A methionine flanked by an aspartate and a glutamine marks one end of the site on EngB, a probable GTP-binding protein from Gammaproteobacteria. A 68-residue minibinder of three helices lays its second helix across this surface. All structures and binding outcomes described here are computed predictions, not measurements.

Target sequence: MAQAPPDRGREVAFAGRSNAGKSSALNVICAQRNLARTSKTPGRTRLINFFSVTEDTRLVDLPGYGYAKVSQKTKEEWQQHLADYLERRRSLAGLVVLMDIRHPLTDYDMQILQWAAAGELPVHVLLTKADKLKRGPAKAALLGVRKALEEAGIPATVQLFSALKRTGVDEVRARLDDWLGLE

Starting binder: EDVEEIFELDPDDEEEMKVLLKILESILNFLRRRIKDGGLSPEQLAVLKKFYKEILDIYESILEWFEQ

Structure prediction before any mutation:
């Protein structure tokens, strides 16, 4: 937070449990953009990374959550940093939440979704690693998660995604362009 | 609403059924937590409980099918 870019323009953040495939997703989504890291938050084992898209637009890589090899204190510090960012960052235009399609809607996912909903922050969910499932279970996950969020009063859009097979890349890119005010 | 027809399930694929049960379990856990957390209107709560029961019925049907 202290080393973040000025809070101007628009940015979209990416959040997800450790091992939900966030790094792979960002790499695939940004493959043809040659993005450079513009800043990090200092001094912790968990960092928020900012990547310029244009002079006034950014993608933000939030630290993974739910990683089993961290202390309870470190986990609480990560949660506080995430809550502070979501509460205070005015240029934040949307949040992409990555969930492994085989383990959607974990306790940590619910916490982030509730924070986003409280702040009226738009949310787009990627059900990652969709290539791991046959069509039936993948459809069940998509429709089930979408309806669960709707019935829970948590506004969000939901899509399937696979970094390996590049499933859904154009759809999430279109969402990002819309949120960032790009053509 | 017959979830099995919509999802094109393969009854002979045990791994597919196990994965589906895990997905449904995750959804059930989420709905249960949302119901417990409060802050919902009576109308929202009724809709959520109805959906929870629908998913639970599907989950139990698949579990019984799998065990036969």

Each step makes one or two swaps in the parent sequence, the best design up to that point.

## Step 1: D37N

D37N is predicted to impair binding. Asp37, on the binder's second helix, forms a hydrogen bond with the target's Gln114, whereas asparagine only grazes Gln114 and Met110. The side chains are similar in size, so the carboxylate may be the better partner for the glutamine amide. Asp37 stays.

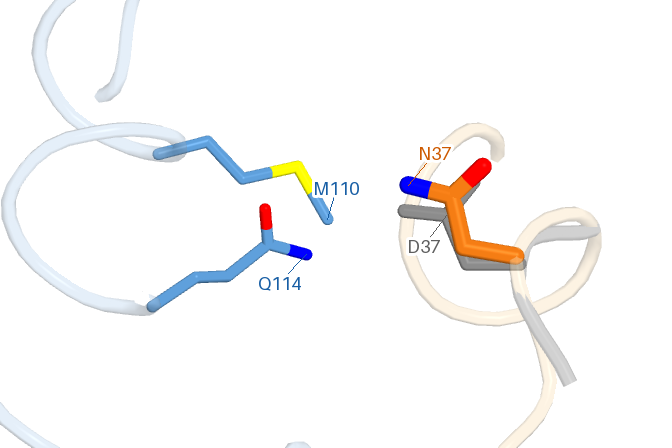
D37N beside target Met110 and Gln114, with the old side chain in gray, the new one in orange and target residues in blue. Each close-up shows one of several predicted models, with close polar atoms joined by dashes; the description keeps to bonds found in a majority of the models.

## Step 2: L48S

The L48S variant is expected to be a much weaker binder. Leu48, on the third helix, rests against the target's Glu151 and Ala152. Serine trades this packing for a hydrogen bond to the Glu151 backbone, while binder Glu16 and Leu40 gain contacts with target Lys134 and Ala152, respectively. These gains apparently cannot replace leucine's nonpolar bulk, and the swap is dropped.

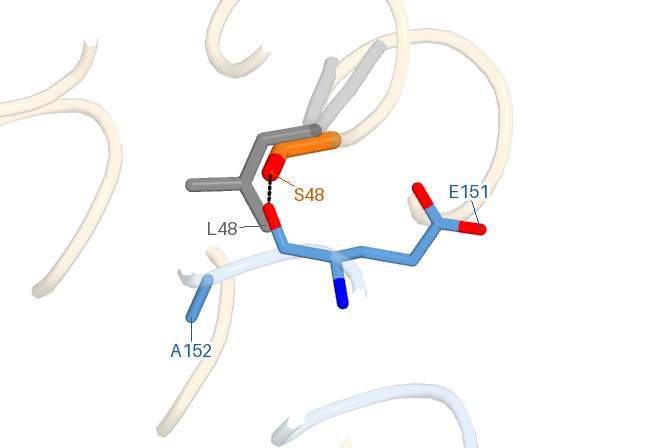
L48S with target Glu151 and Ala152.

## Step 3: I23Q

I23Q is predicted to be strongly deleterious. In the parent sequence, Ile23 on the second helix lies against target Arg102 and Ala141. The variant cannot be placed reliably on the target, so its contacts are unknown. One plausible cause is the cost of burying a polar amide where a hydrocarbon sat. Ile23 is retained.

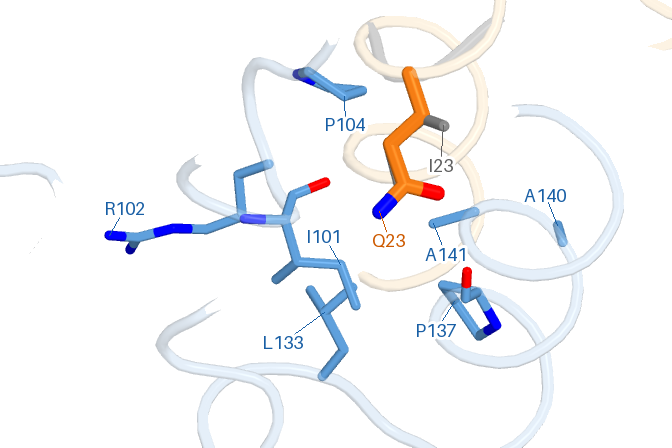
I23Q overlaid on the parent's pose, among target residues including Arg102, Pro137 and Ala141.

## Step 4: I27Y

With I27Y, the design is predicted to bind far worse. Ile27, a turn further along the binder helix, covers target Gly144, and the tyrosine variant has no dependable binding geometry. Glycine lets a partner helix approach closely, which probably leaves too little room for a large ring. The swap is discarded.

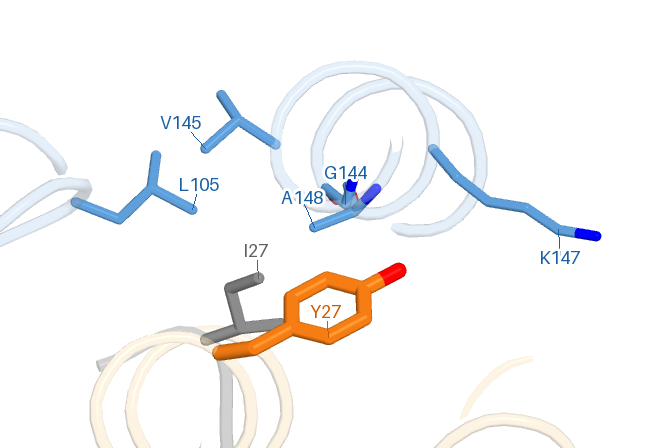
I27Y overlaid on the parent's pose, near target Leu105, Gly144, Val145, Lys147 and Ala148.

## Step 5: D13Y

D13Y is predicted to be neutral. Asp13, in the loop before the binder's second helix, forms a salt bridge with target Lys134, while tyrosine finds no lasting partner. The bridge seems to contribute little, as is common for charge pairs exposed to water. The parent sequence is unchanged.

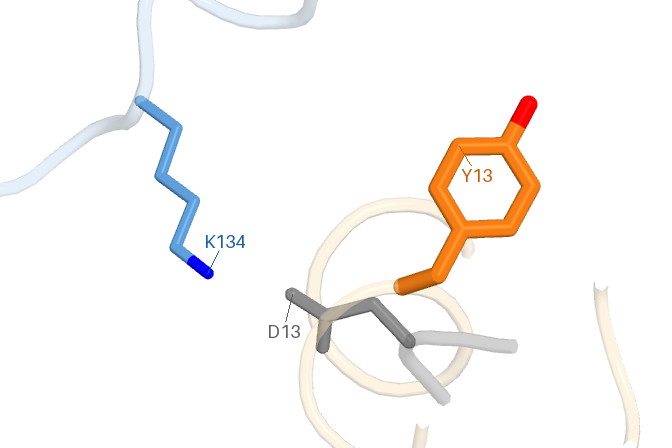
D13Y with target Lys134.

## Step 6: V19Q and R34V

Together, V19Q and R34V are predicted to improve binding. Both lie on the second helix. Gln19 keeps valine's contact with target Leu133, reaches Pro137 and forms a hydrogen bond to the Lys134 backbone. Val34 loses arginine's hydrogen bond to the target's Ala152 backbone but still touches Met110 and Ala152, nonpolar neighbors suited to a compact hydrophobic residue.

Elsewhere, binder Glu8 gains a salt bridge to target Lys139 and binder Glu16 a hydrogen bond to the Gly136 backbone, while binder Val47 eases away from Glu151. Neither swap can be credited alone, and both are carried forward.

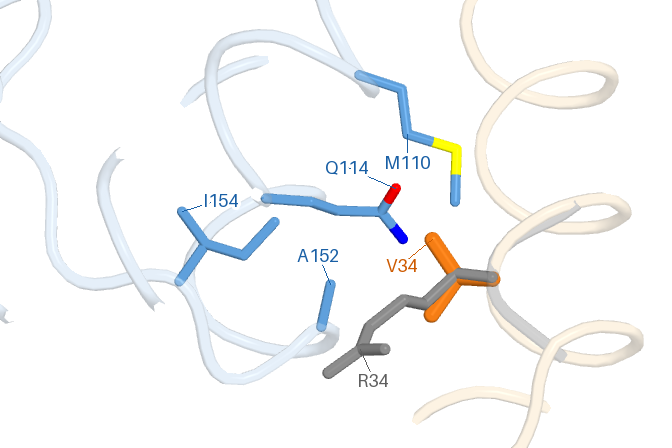
R34V with target Met110, Gln114, Ala152 and Ile154.

## Step 7: L9F and L31A

The variant carrying L9F and L31A is predicted to bind about as well as the parent sequence. Leu9 in the binder's loop touches target Gly136, and Leu31 on the second helix touches target Ala148. Neither replacement holds a steady contact, and the bonds just gained by Glu8 and Glu16 disappear. New packing against target Leu143, Pro137 and Met110 may compensate. Neither swap is kept.

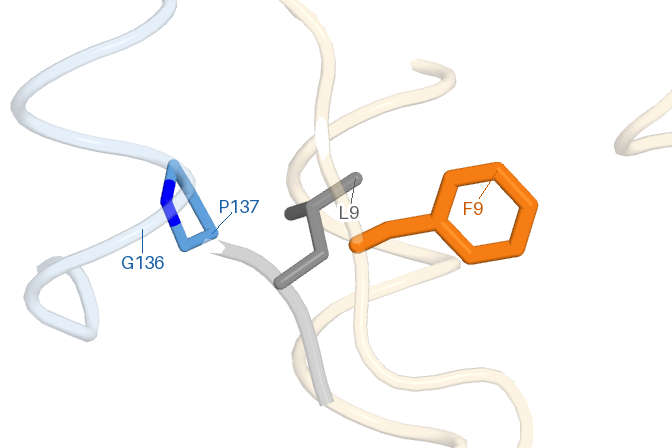
L9F with target Gly136 and Pro137.

## Step 8: E16M

E16M is predicted to leave binding essentially unchanged. Glu16, early in the second helix, lies against target Lys134 and Pro137 and bonds to the Gly136 backbone. Methionine preserves the packing without the hydrogen bond, and binder Leu9 loses touch with Gly136. Side-chain length may matter more here than charge. Glu16 stays.

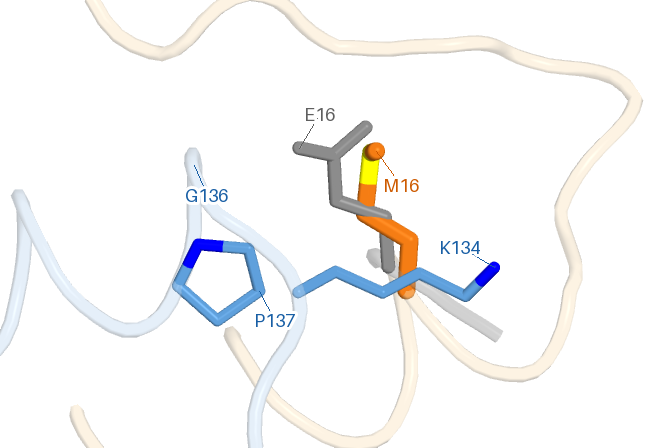
E16M with target Lys134, Gly136 and Pro137.

## Step 9: E1Q and E4A

E1Q with E4A is expected to give a stronger binder. These positions, at the binder's amino terminus and in its first helix, have no persistent target contact before or after the swaps. The pair removes two negative charges, but the contacts do not explain the gain. Both swaps enter the parent sequence.

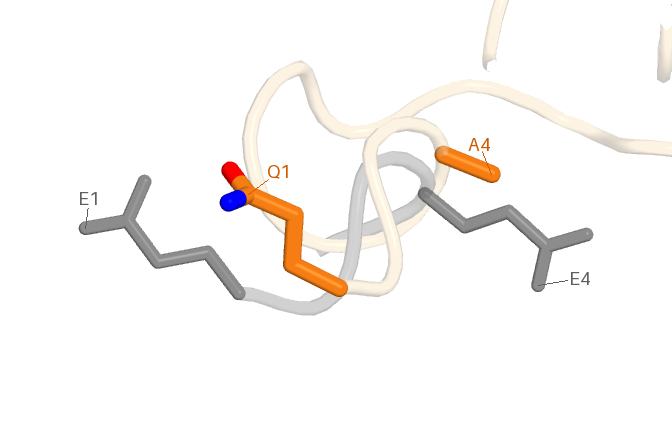
E1Q and E4A, with no target residue near enough to be drawn.

## Step 10: L9H and L31F

Combining L9H and L31F is predicted to impair binding severely. Leu9 now touches target Gly136 and Pro137, and histidine keeps only Gly136. Phe31 meets target Ala148 as leucine did, but binder Phe51 loses its own contact with that alanine, and the salt bridge from binder Glu8 to Lys139 breaks. The new ring may crowd Phe51, although the effects of the two swaps are not separated. Both are dropped.

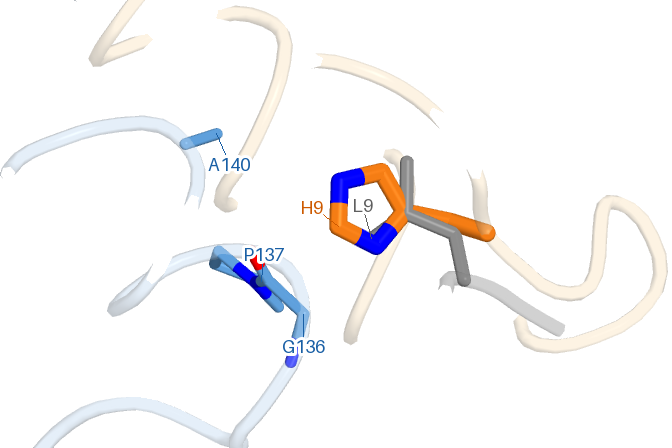
L9H with target Gly136, Pro137 and Ala140.

## Step 11: F7M and F30L

With F7M and F30L, the design is predicted to bind much worse. Phe7, on the first helix, covers target Lys139, Ala140 and Leu143. Phe30, on the second, sits in a hydrophobic patch formed by target Leu105, Met110, Ala148, Leu149 and Ala152. The variant's placement is too uncertain to assign contacts. The replacements probably fill these surfaces less well than the rings do, though either swap could be responsible. Both phenylalanines remain.

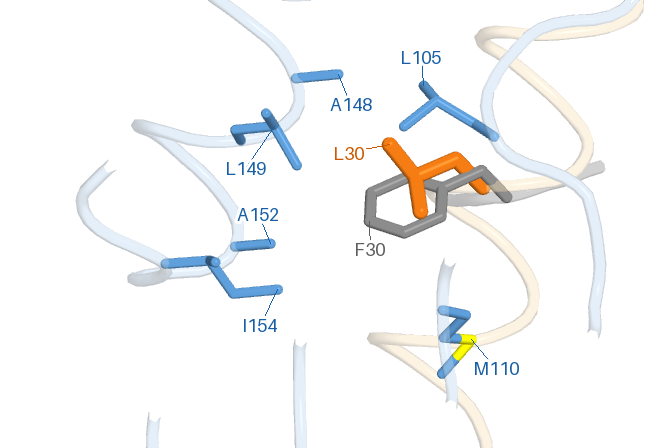
F30L overlaid on the parent's pose, among target Leu105, Met110, Ala148, Leu149, Ala152 and Ile154.

## Step 12: L9K and I23V

The pair L9K and I23V is predicted to be neutral. Lys9 gives up leucine's contacts with target Gly136 and Pro137, and binder Glu8 loses its salt bridge. Val23 still touches target Ala141 but no longer reaches Pro137. The contrast with I23Q suggests that nonpolar character matters more than exact size at position 23. Neither swap is adopted.

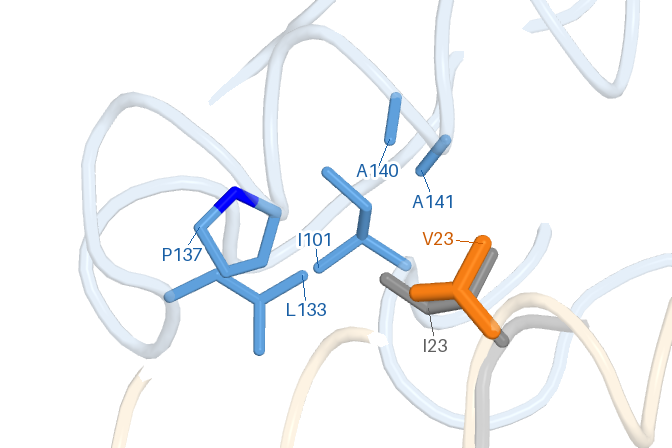
I23V with target Ile101, Leu133, Pro137, Ala140 and Ala141.

## Step 13: V47R

V47R is predicted to be beneficial. Val47, on the third helix, scarcely reaches target Glu151. The longer arginine lies along that glutamate and forms a salt bridge with it, while binder Leu48 regains contact with target Ala152. Added reach and complementary charge probably account for the gain, and Arg47 joins the parent sequence.

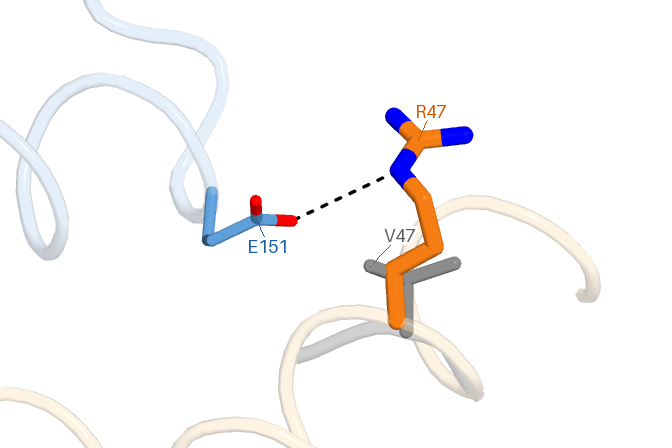
V47R with target Glu151.

## Step 14: E16M

Applied to the updated parent sequence, E16M is again predicted to be neutral. Glutamate and methionine both rest against target Lys134 and Pro137. Hydrogen bonds appear from the binder's Ile6 backbone to target Lys139 and from binder Asp37 to Gln114, perhaps offsetting the loss of binder Glu8's salt bridge and Leu9's contact with Pro137. Glu16 is retained.

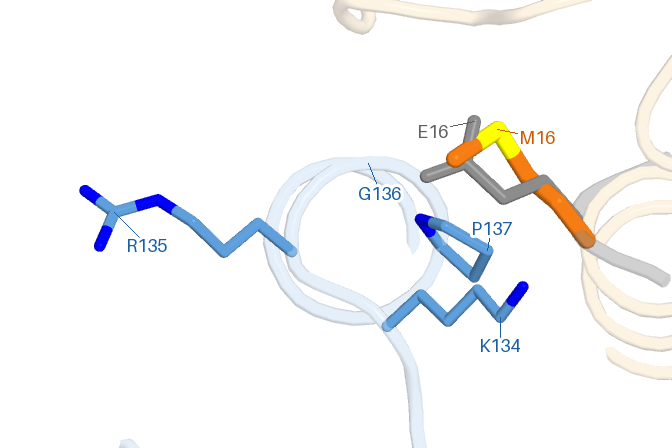
E16M with target Lys134, Arg135, Gly136 and Pro137.

## Step 15: R33K

The R33K variant is expected to be neither a stronger nor a weaker binder. Like Arg33 on the second helix, lysine contacts target Asp107 and Met110 and forms a salt bridge with Asp107. It lacks arginine's hydrogen bond to the target's Leu105 backbone, which suggests that a long, positive side chain suffices. Arg33 stays.

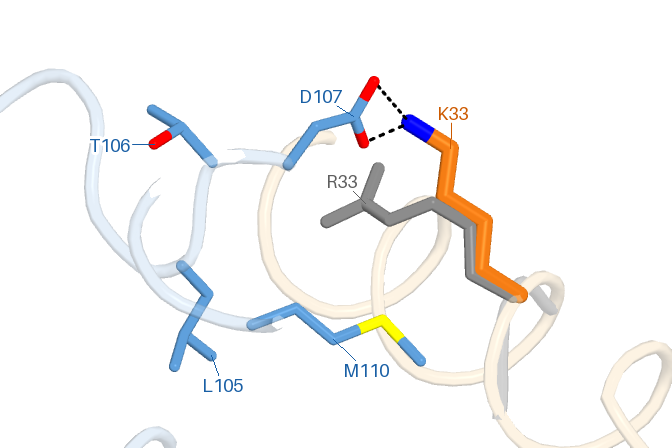
R33K with target Leu105, Thr106, Asp107 and Met110.

## The resulting design

The best design carries E1Q, E4A, V19Q, R34V and V47R, and is predicted to bind far better than the starting binder.

Final sequence: QDVAEIFELDPDDEEEMKQLLKILESILNFLRRVIKDGGLSPEQLARLKKFYKEILDIYESILEWFEQ

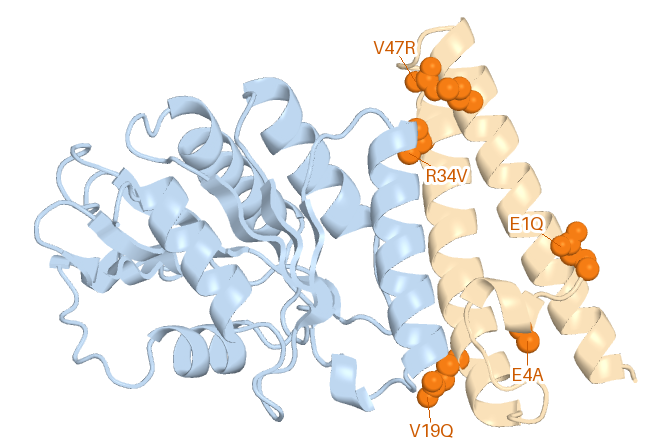
The final complex, with the target in pale blue, the binder in pale orange and side chains that differ from the start as orange spheres.

The predictions favor a nonpolar stripe along the binder's second helix: isoleucine or possibly valine at 23 against target Ala141, Ile27 over Gly144, and Phe30 in the patch beside Met110. Binder Phe7 and Leu48 extend this surface from the other helices, although Phe7 and Phe30 are tested only together.

Around the stripe, they favor positive side chains at binder positions 33 and 47, facing target Asp107 and Glu151, and aspartate over asparagine at 37. Binder Gln19, which bonds to the target backbone at Lys132 and Lys134 in the final model, is favored jointly with Val34, as is the uncharged pair Gln1 and Ala4. Positions 13 and 16 appear tolerant.

The changes to avoid, by these predictions, are a polar residue at 23, a bulky ring at 27, a small polar residue at 48, the loss of both phenylalanines at 7 and 30, and His9 combined with Phe31.